# Design review: a minibinder for pyridoxal phosphate homeostasis protein

The target is pyridoxal phosphate homeostasis protein from Bacillota, and the starting design is a 68-residue helical minibinder. Every structure and binding outcome described here comes from computational prediction, and none has been measured.

Target sequence: MTEKSLNETEQEYAERMRDLEENLKVVRAKIEEAAVKSGRSPEEITLLAATKTVPVPVINRAIELGVSHIGENRVQELCDKLPLLSPCDRQFIGHLQTNKVKFLIGQVSLIQSVDNEKLAKEISRLSLQNKTTTNVLIEVNIGHEENKSGVLPEKLSELLEKVSCMPGISVRGLMAIPPVCDRPEDAMPYFSRMREYYVDIKAKRMDNILMDYLSMGMSSDYAQAILCGANMVRVGSSLFGPRKYQIL

Starting design: GLTRDEEFNARLEALMAGQSPESRAALLREAARVRDKDVSVDRLAEFLKQALAVFIAVQRLKKERRRR

Here is the predicted structure of the unmutated complex.
């Protein structure tokens, strides 16, 4: 492939930068509205930018605009980006294979995708080896979907009891990705059920389990997730994708 | 051949060629931030090229807003 000229690269970014700045304003306004409607202040809601497939200069511009938390879905992509990223909170939100845990220890503030004992044990082992503690969220398969990530709700308590006994790993809340729904409102029963689990587990005050985060809601439904109790939302395409110009 | 630092400086000069004082300053700030990272010169140069393009795009947006 021939290397593109600076003018061609510049043109590719021109619309993207306009869209990013405008999209961030829209996303922030919707988060603020949903937070207020849910009885919370906007600062109680964490916006995490889902940065998969996004070039580092675009991510760094989002950080300049005030994005403070980013999440990556693939270990190699995160590792490639890390040296070039501006300072920010970096999290892992994708499926995590046990053999790739070693690349994340000490590199991220939170792994949101822990859904089984084997994975949790490997995080524990490597964290101790590196003299650190790794914060995690437990991913729940809230829709009971076969072949999807997440611990089944019926197995959630059992997994939490096992992880609570592991040194070097600290559970800081729950994560869910509900089934694909036609409308954002159709996800709200799943979000509400996650809220129930979150509140119930928090009330138990289990050793080594903190319910600081309820991470749910993505580009299509983050406002609805916040209305149902989310305090961390993971927004990708609504930030980094093309602005929709059509008004219905 | 060239040392890593010499190769990096050559690539940086090529990117700065013909750029405004503001674009050169922005590029130098990014270069200073990343030059010692454990990343190949080829990847650093590509990153800096893209960072420059983003900076220029942002400057154009700022100028558009000032006309309003």

The binder lies with its third helix along the target. Binder F47, Q50, A51 and V54 cover a largely hydrophobic patch made of target Y13, M17, V56, P57 and L84. Farther along, binder A57 faces target Y13 and A14, L61 rests on target M17 and R18, and E64 and R65 form salt bridges with target R18 and E21. At the other end, binder V34, K37 and V39, from the second helix and the following loop, enclose target P83 and L84. Mutations always refer to the binder, and each design is built on the current lead, the best-ranked design up to that point.

1. The first design carries Q19R and K49R. Loop residue Q19 grazes target L6, while K49, in the third helix, forms a salt bridge with target E3. As a result of the pair, predicted affinity increases, and this design becomes the current lead. R19 now lightly touches target E10, and R49 gives up the salt bridge for a glancing contact with target T9. A positive charge near E10 may help, but these faint contacts do not settle which mutation matters.

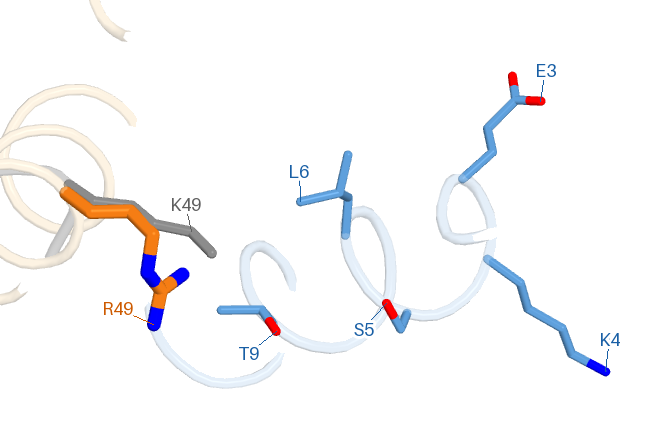
K49R beside target E3, L6 and T9, with the old side chain in gray, the new one in orange and target residues in blue. Here and below, any dashes link polar atoms that lie close in one sampled model; the text counts only contacts that most of the models share.

2. R43Y replaces a third-helix arginine that lies against target D80 and forms a salt bridge with it. The predicted affinity shows no real departure from the current lead, so the mutation is set aside. Y43 hydrogen-bonds to the backbone of target D80 and rests against both D80 and L84. The ring's contacts plausibly make up for the lost charge pair.

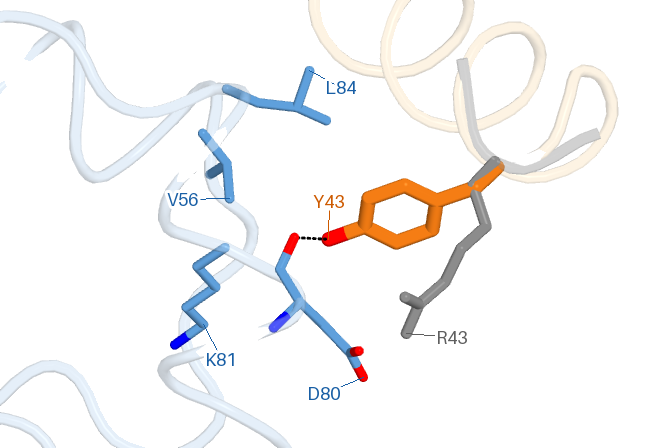
R43Y with target V56, D80, K81 and L84.

3. R43Y returns with L44E and E64S. Binder R43 pairs with target D80, L44 brushes target L84, and E64 pairs with target R18. After these mutations, the binder is expected to lose affinity relative to the current lead, which stays. Y43 still meets target D80 and L84, but E44 and S64 make no lasting contact. Since R43Y alone is neutral, the cost probably involves the new charge beside a hydrophobic patch, the lost salt bridge, or both.

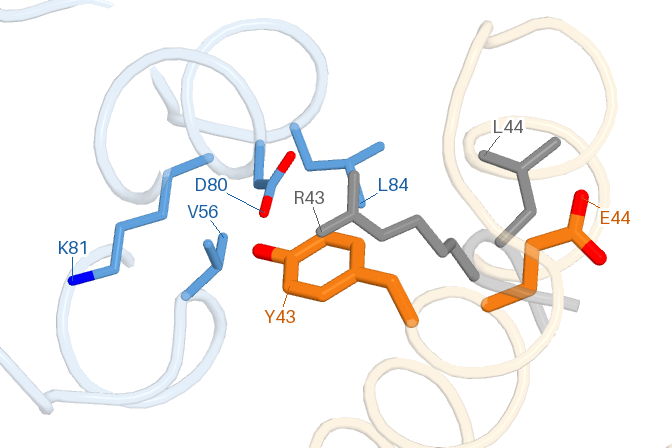
R43Y and L44E near target V56, D80, K81 and L84.

4. This design combines V34R, A57F and R65K. Binder V34 rests on target L84, A57 fits against target Y13, A14 and M17, and R65 pairs with target E21. Under these mutations, modelled binding is far worse, and none is kept. The binder no longer has a reliable predicted placement, so its contacts cannot be read. A large ring in a space suited to alanine could crowd the helix, and arginine is a poor match for leucine, but neither explanation is tested alone.

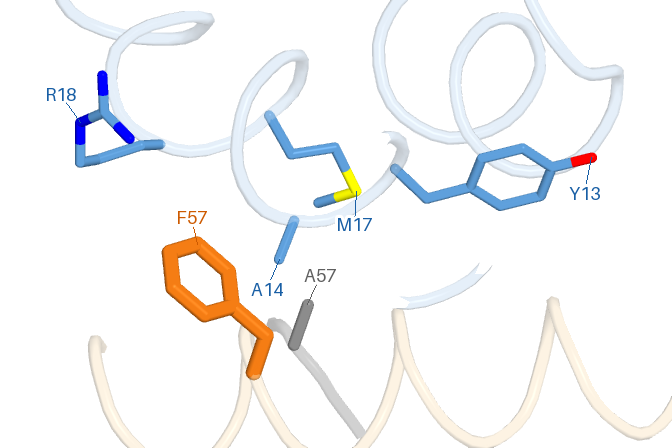
A57F with target Y13, A14, M17 and R18.

5. L28E changes a second-helix leucine that has no persistent contact with the target. The variant shows better predicted binding and becomes the current lead. E28 also stays clear of the target, so the contacts do not explain the gain. An effect on the binder's own fold or surface charge is possible.

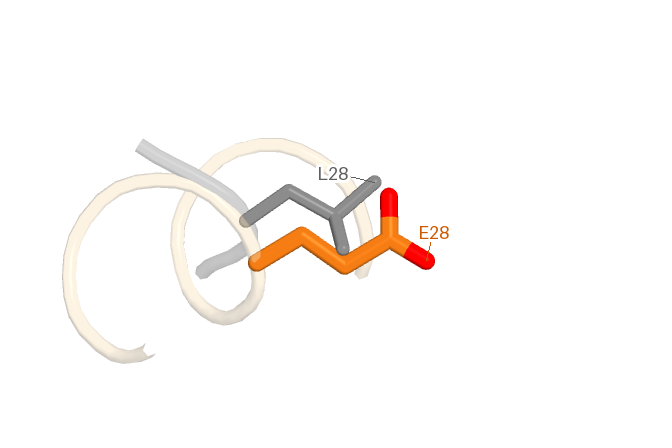
L28E, with no target residue close enough to be drawn.

6. R19F and E64D alter two charged positions. In the current lead, binder R19 forms a salt bridge with target E10, and E64 forms one with target R18. With both mutations, computed affinity holds, and the lead is unchanged. F19 settles on target L6, the shorter D64 falls out of contact, and binder R60 picks up target E10. Either the new contacts compensate or these exposed salt bridges contribute little.

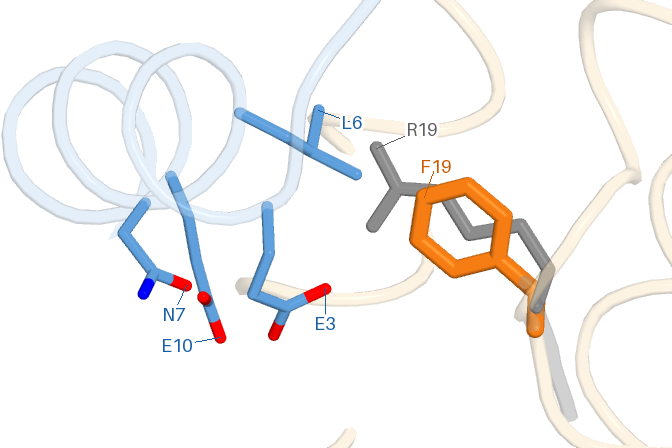
R19F with target E3, L6, N7 and E10.

7. R43Y, F47Y and A51Y put tyrosines along one face of the third helix. Binder R43 hydrogen-bonds to the backbone of target D80, F47 covers target V56, P57 and L84, and A51 touches target P57. The prediction is an improvement over the current lead, and all three mutations are carried forward. Y43 lies on target D80 and L84, while Y47 and Y51 keep their predecessors' partners. Binder K37 and L44 also close on target L84, and Q50 reaches target P55. Aromatic rings sit well against proline and leucine, so fuller coverage of this patch is a likely reason, although no single tyrosine can be credited.

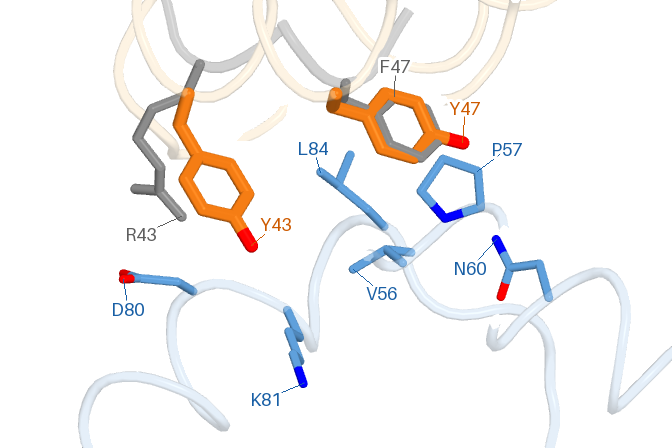
F47Y and R43Y with target V56, P57, N60, D80, K81 and L84.

8. Y47I replaces the ring that spans target V56, P57 and L84. After this mutation, the binder is predicted to match the current lead, and Y47 stays. I47 reaches the same residues. The position appears to need hydrophobic bulk, without depending on a ring or a hydroxyl.

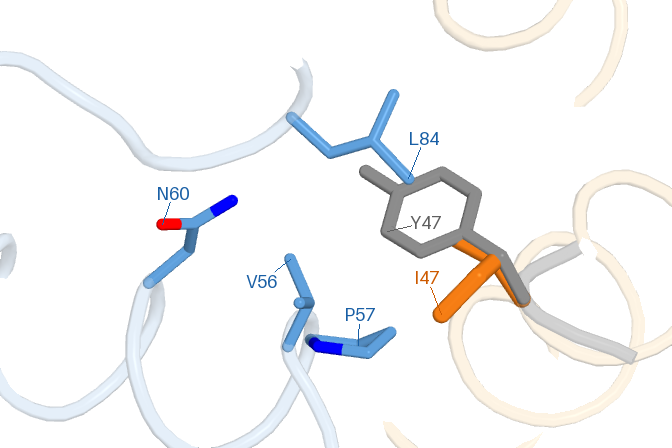
Y47I with target V56, P57, N60 and L84.

9. L61I changes the branching of the side chain that rests on target M17 and R18. Modelled binding is essentially unaffected, and the lead keeps leucine. I61 touches the same partners, which suggests that either aliphatic shape suits methionine and the nonpolar stem of arginine.

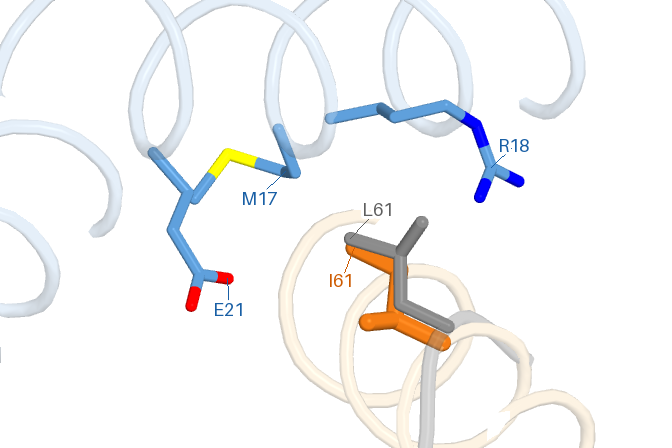
L61I with target M17, R18 and E21.

10. R19N, R49H and L61W come together. Binder R19 pairs with target E10, R49 skims target T9, and L61 lies on target M17 and R18. The variant shows much poorer predicted binding and is dropped. N19 loses contact, H49 grazes target L6, and W61 leaves target M17 for R18 and E22, with a hydrogen bond to E21. The binder shifts, and its S20 and S23 lose their hydrogen bonds to target E3. Tryptophan may be too large here, though the other mutations could contribute.

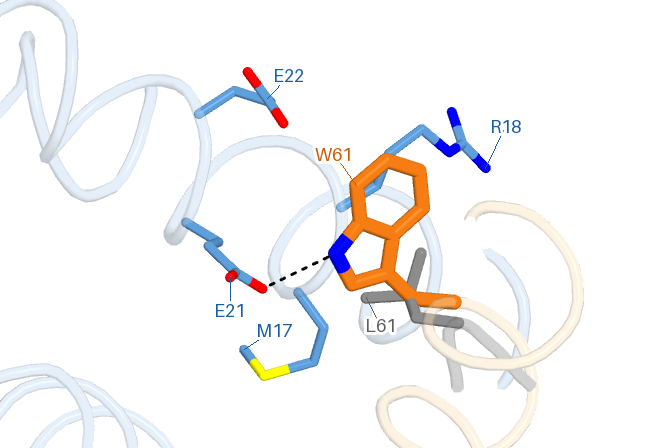
L61W with target M17, R18, E21 and E22.

11. This design carries Y51L, A57T and R60Y. Binder Y51 covers target P57, A57 touches target M17, and R60 lies against target L6. As a result of the three, predicted affinity falls sharply, and the lead stands. L51 keeps target P57, T57 meets target A14 and M17, and Y60 only brushes target R18. Binder K37, V39 and L61 lose their contacts with target L84, P83 and M17, respectively. Losses at both ends suggest a helix that seats less well, without showing which mutation is responsible.

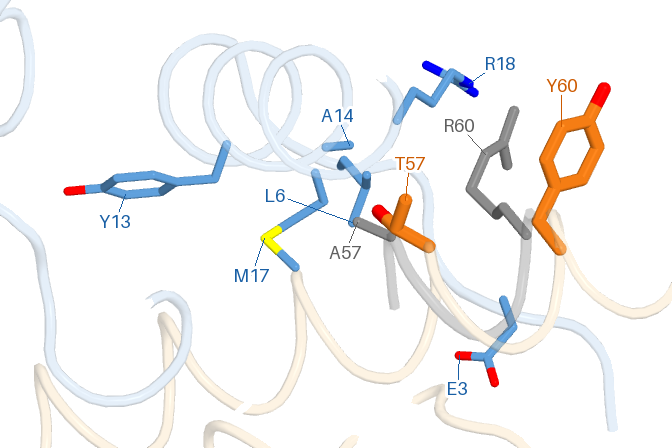
A57T and R60Y with target E3, L6, Y13, A14, M17 and R18.

12. V58A shortens a third-helix side chain that rests against target R61. Computed affinity declines from the current lead, so valine stays. A58 hardly reaches that arginine. Binder V54 picks it up instead, while S20 and S23 lose their hydrogen bonds to target E3. Because this mutation is made alone, it is good evidence that valine's bulk helps, probably by filling the gap beside the arginine.

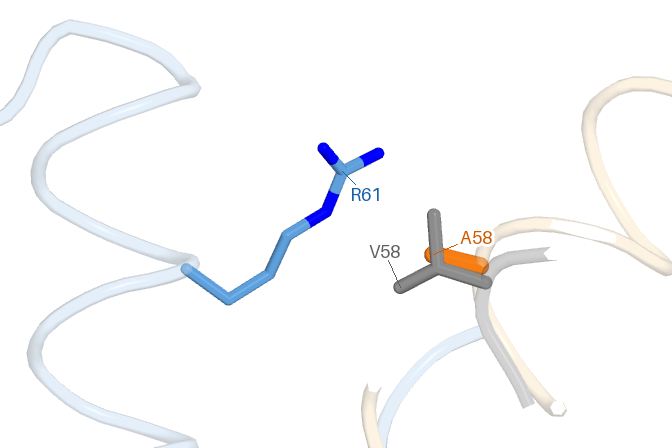
V58A beside target R61.

13. Q50R is paired with L52Y. Binder Q50 sits among target Y13, P55 and P57, and L52 has only a faint contact with target E10. After these mutations, the binder is expected to bind less well than the current lead, and neither is kept. Both new residues retain the old partners, although binder S20 and S23 again let go of target E3. The local contacts do not explain the loss, but a charge in that largely nonpolar setting may be unfavorable.

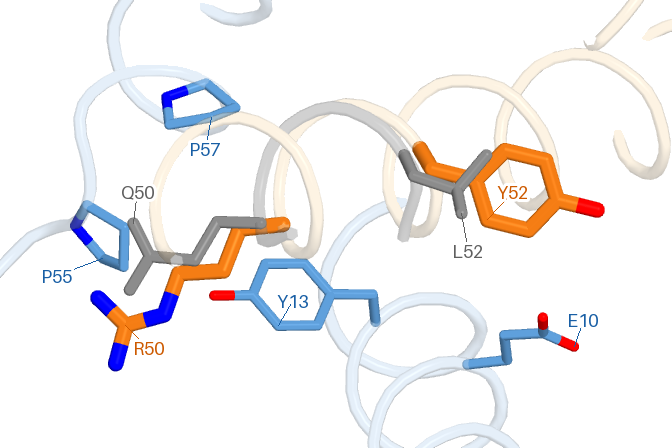
Q50R and L52Y with target E10, Y13, P55 and P57.

14. S23K and L61F change opposite sides of the interface. Binder S23, in the second helix, hydrogen-bonds to target E3, and L61 covers target M17 and R18. Under this pair, predicted binding is worse, and the lead remains. K23 finds no partner despite its complementary charge, and binder S20 and I56 also lose target E3. F61 keeps the leucine's partners. Disruption around E3 or the added bulk at position 61 could account for the decline.

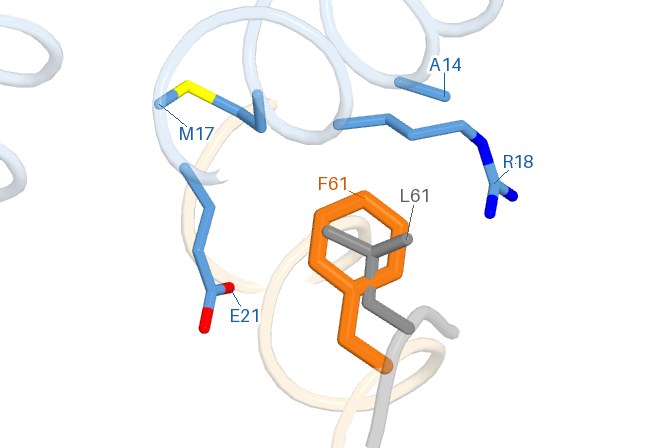
L61F with target A14, M17, R18 and E21.

15. E22D and L44A each shorten a side chain. Binder E22, in the second helix, makes no regular target contact, while L44 touches target L84. The variant shows roughly unchanged predicted binding and is not adopted. Neither new residue engages the target. The L44 contact seems dispensable, perhaps because neighboring binder residues already surround target L84.

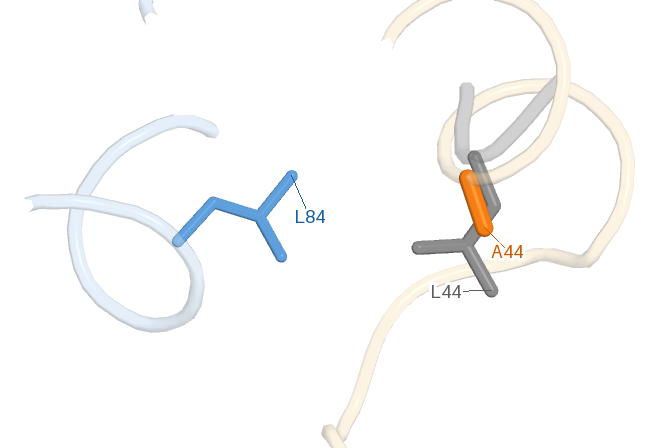
L44A near target L84.

16. S20F and R33Q replace two hydrogen-bonding residues. Binder S20, in a loop, bonds to target E3 through its side chain and backbone, and R33, in the second helix, bonds to the backbone of target L84. With both mutations, computed affinity holds, and the lead is retained. Neither F20 nor Q33 keeps a contact, and binder K37 and R60 lose target L84 and L6. These peripheral interactions appear to add little, possibly because water can supply similar hydrogen bonds.

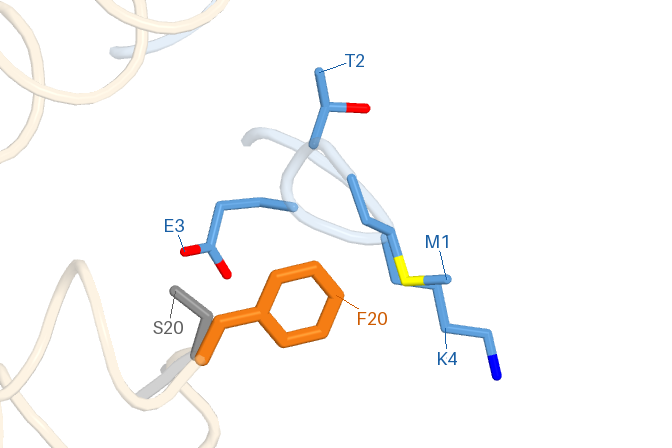
S20F with target M1, T2, E3 and K4.

17. Y43N is combined with A57T. Binder Y43 lies across target D80 and L84, and A57 touches target M17. The prediction is a decline from the current lead, so both are discarded. N43 makes no lasting contact, and binder K37 and L44 also come off target L84. T57 meets target A14 and M17, as in design 11. Thinner coverage of L84 may be the cause, as may threonine, which is bulkier than alanine and less suited to a helix.

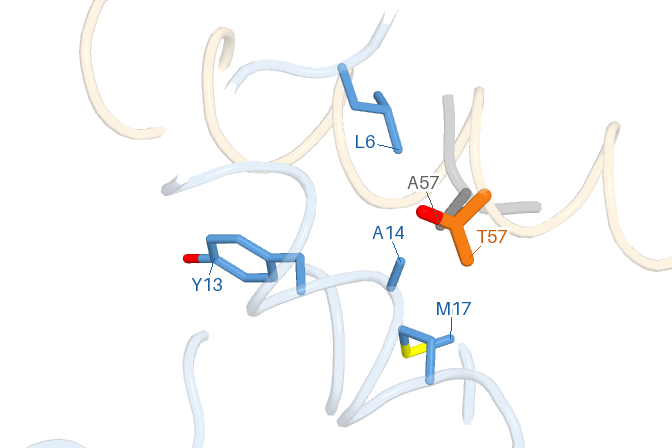
A57T with target L6, Y13, A14 and M17.

18. This design carries Y43L and A53M. Binder Y43 covers target D80 and L84, and A53 faces target E10 and Y13. After these mutations, the binder is predicted to be on a par with the current lead, which stays. L43 keeps only target D80, while M53 extends to target T9. Binder R60 gains a salt bridge with target E10, and S20 and S23 lose target E3. Gains and losses may balance, and flexible methionine appears to find room at position 53.

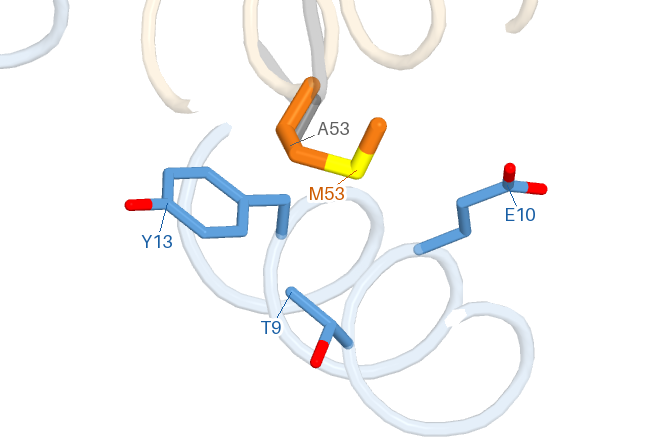
A53M with target T9, E10 and Y13.

The best design overall is design 7, which carries Q19R, L28E, R43Y, F47Y, K49R and A51Y. Its predicted binding is far better than that of the starting design, and its interface is modelled with confidence.

Final design: GLTRDEEFNARLEALMAGRSPESRAALEREAARVRDKDVSVDYLAEYLRQYLAVFIAVQRLKKERRRR

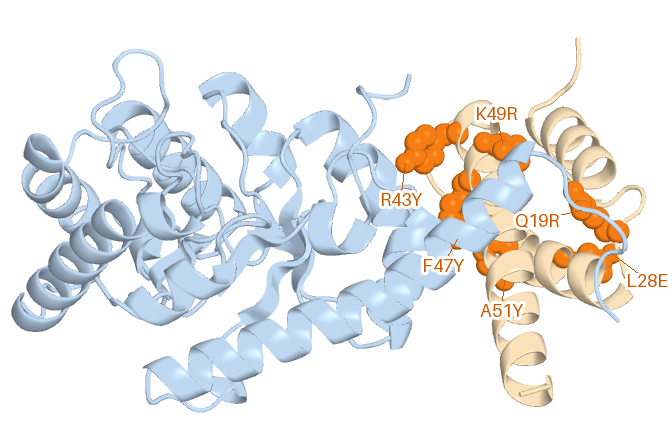
The whole final complex, with the target in pale blue, the binder in pale orange and the side chains that differ from the start as orange spheres.

For this target, the predictions favor a helix that covers the surface running from target L84 across V56 and P57 to Y13 and M17. Binder position 47 needs a sizeable hydrophobic side chain, with tyrosine and isoleucine about equal. Tyrosines at 43, 47 and 51 do well as a set, although 43 also accepts leucine alongside A53M. Binder Q50 and V54 sit at the center of the interface, but V54 is never varied. Toward the end of the helix, the predictions favor alanine at 57, valine over alanine at 58, and leucine or isoleucine at 61.

The polar rim is more forgiving. The binder's hydrogen bonds to target E3 and its salt bridges with target E10 and R18 each disappear in at least one design with no predicted penalty. Arginines at 19 and 49 are worth keeping as a pair, as is glutamate at 28, whose benefit remains unexplained.

The predictions argue against trimming position 58 to alanine. They also caution against larger residues at 57, aromatic rings at 61, asparagine at 43, and new charges at 34, 44 or 50, though each of these appears only alongside other mutations.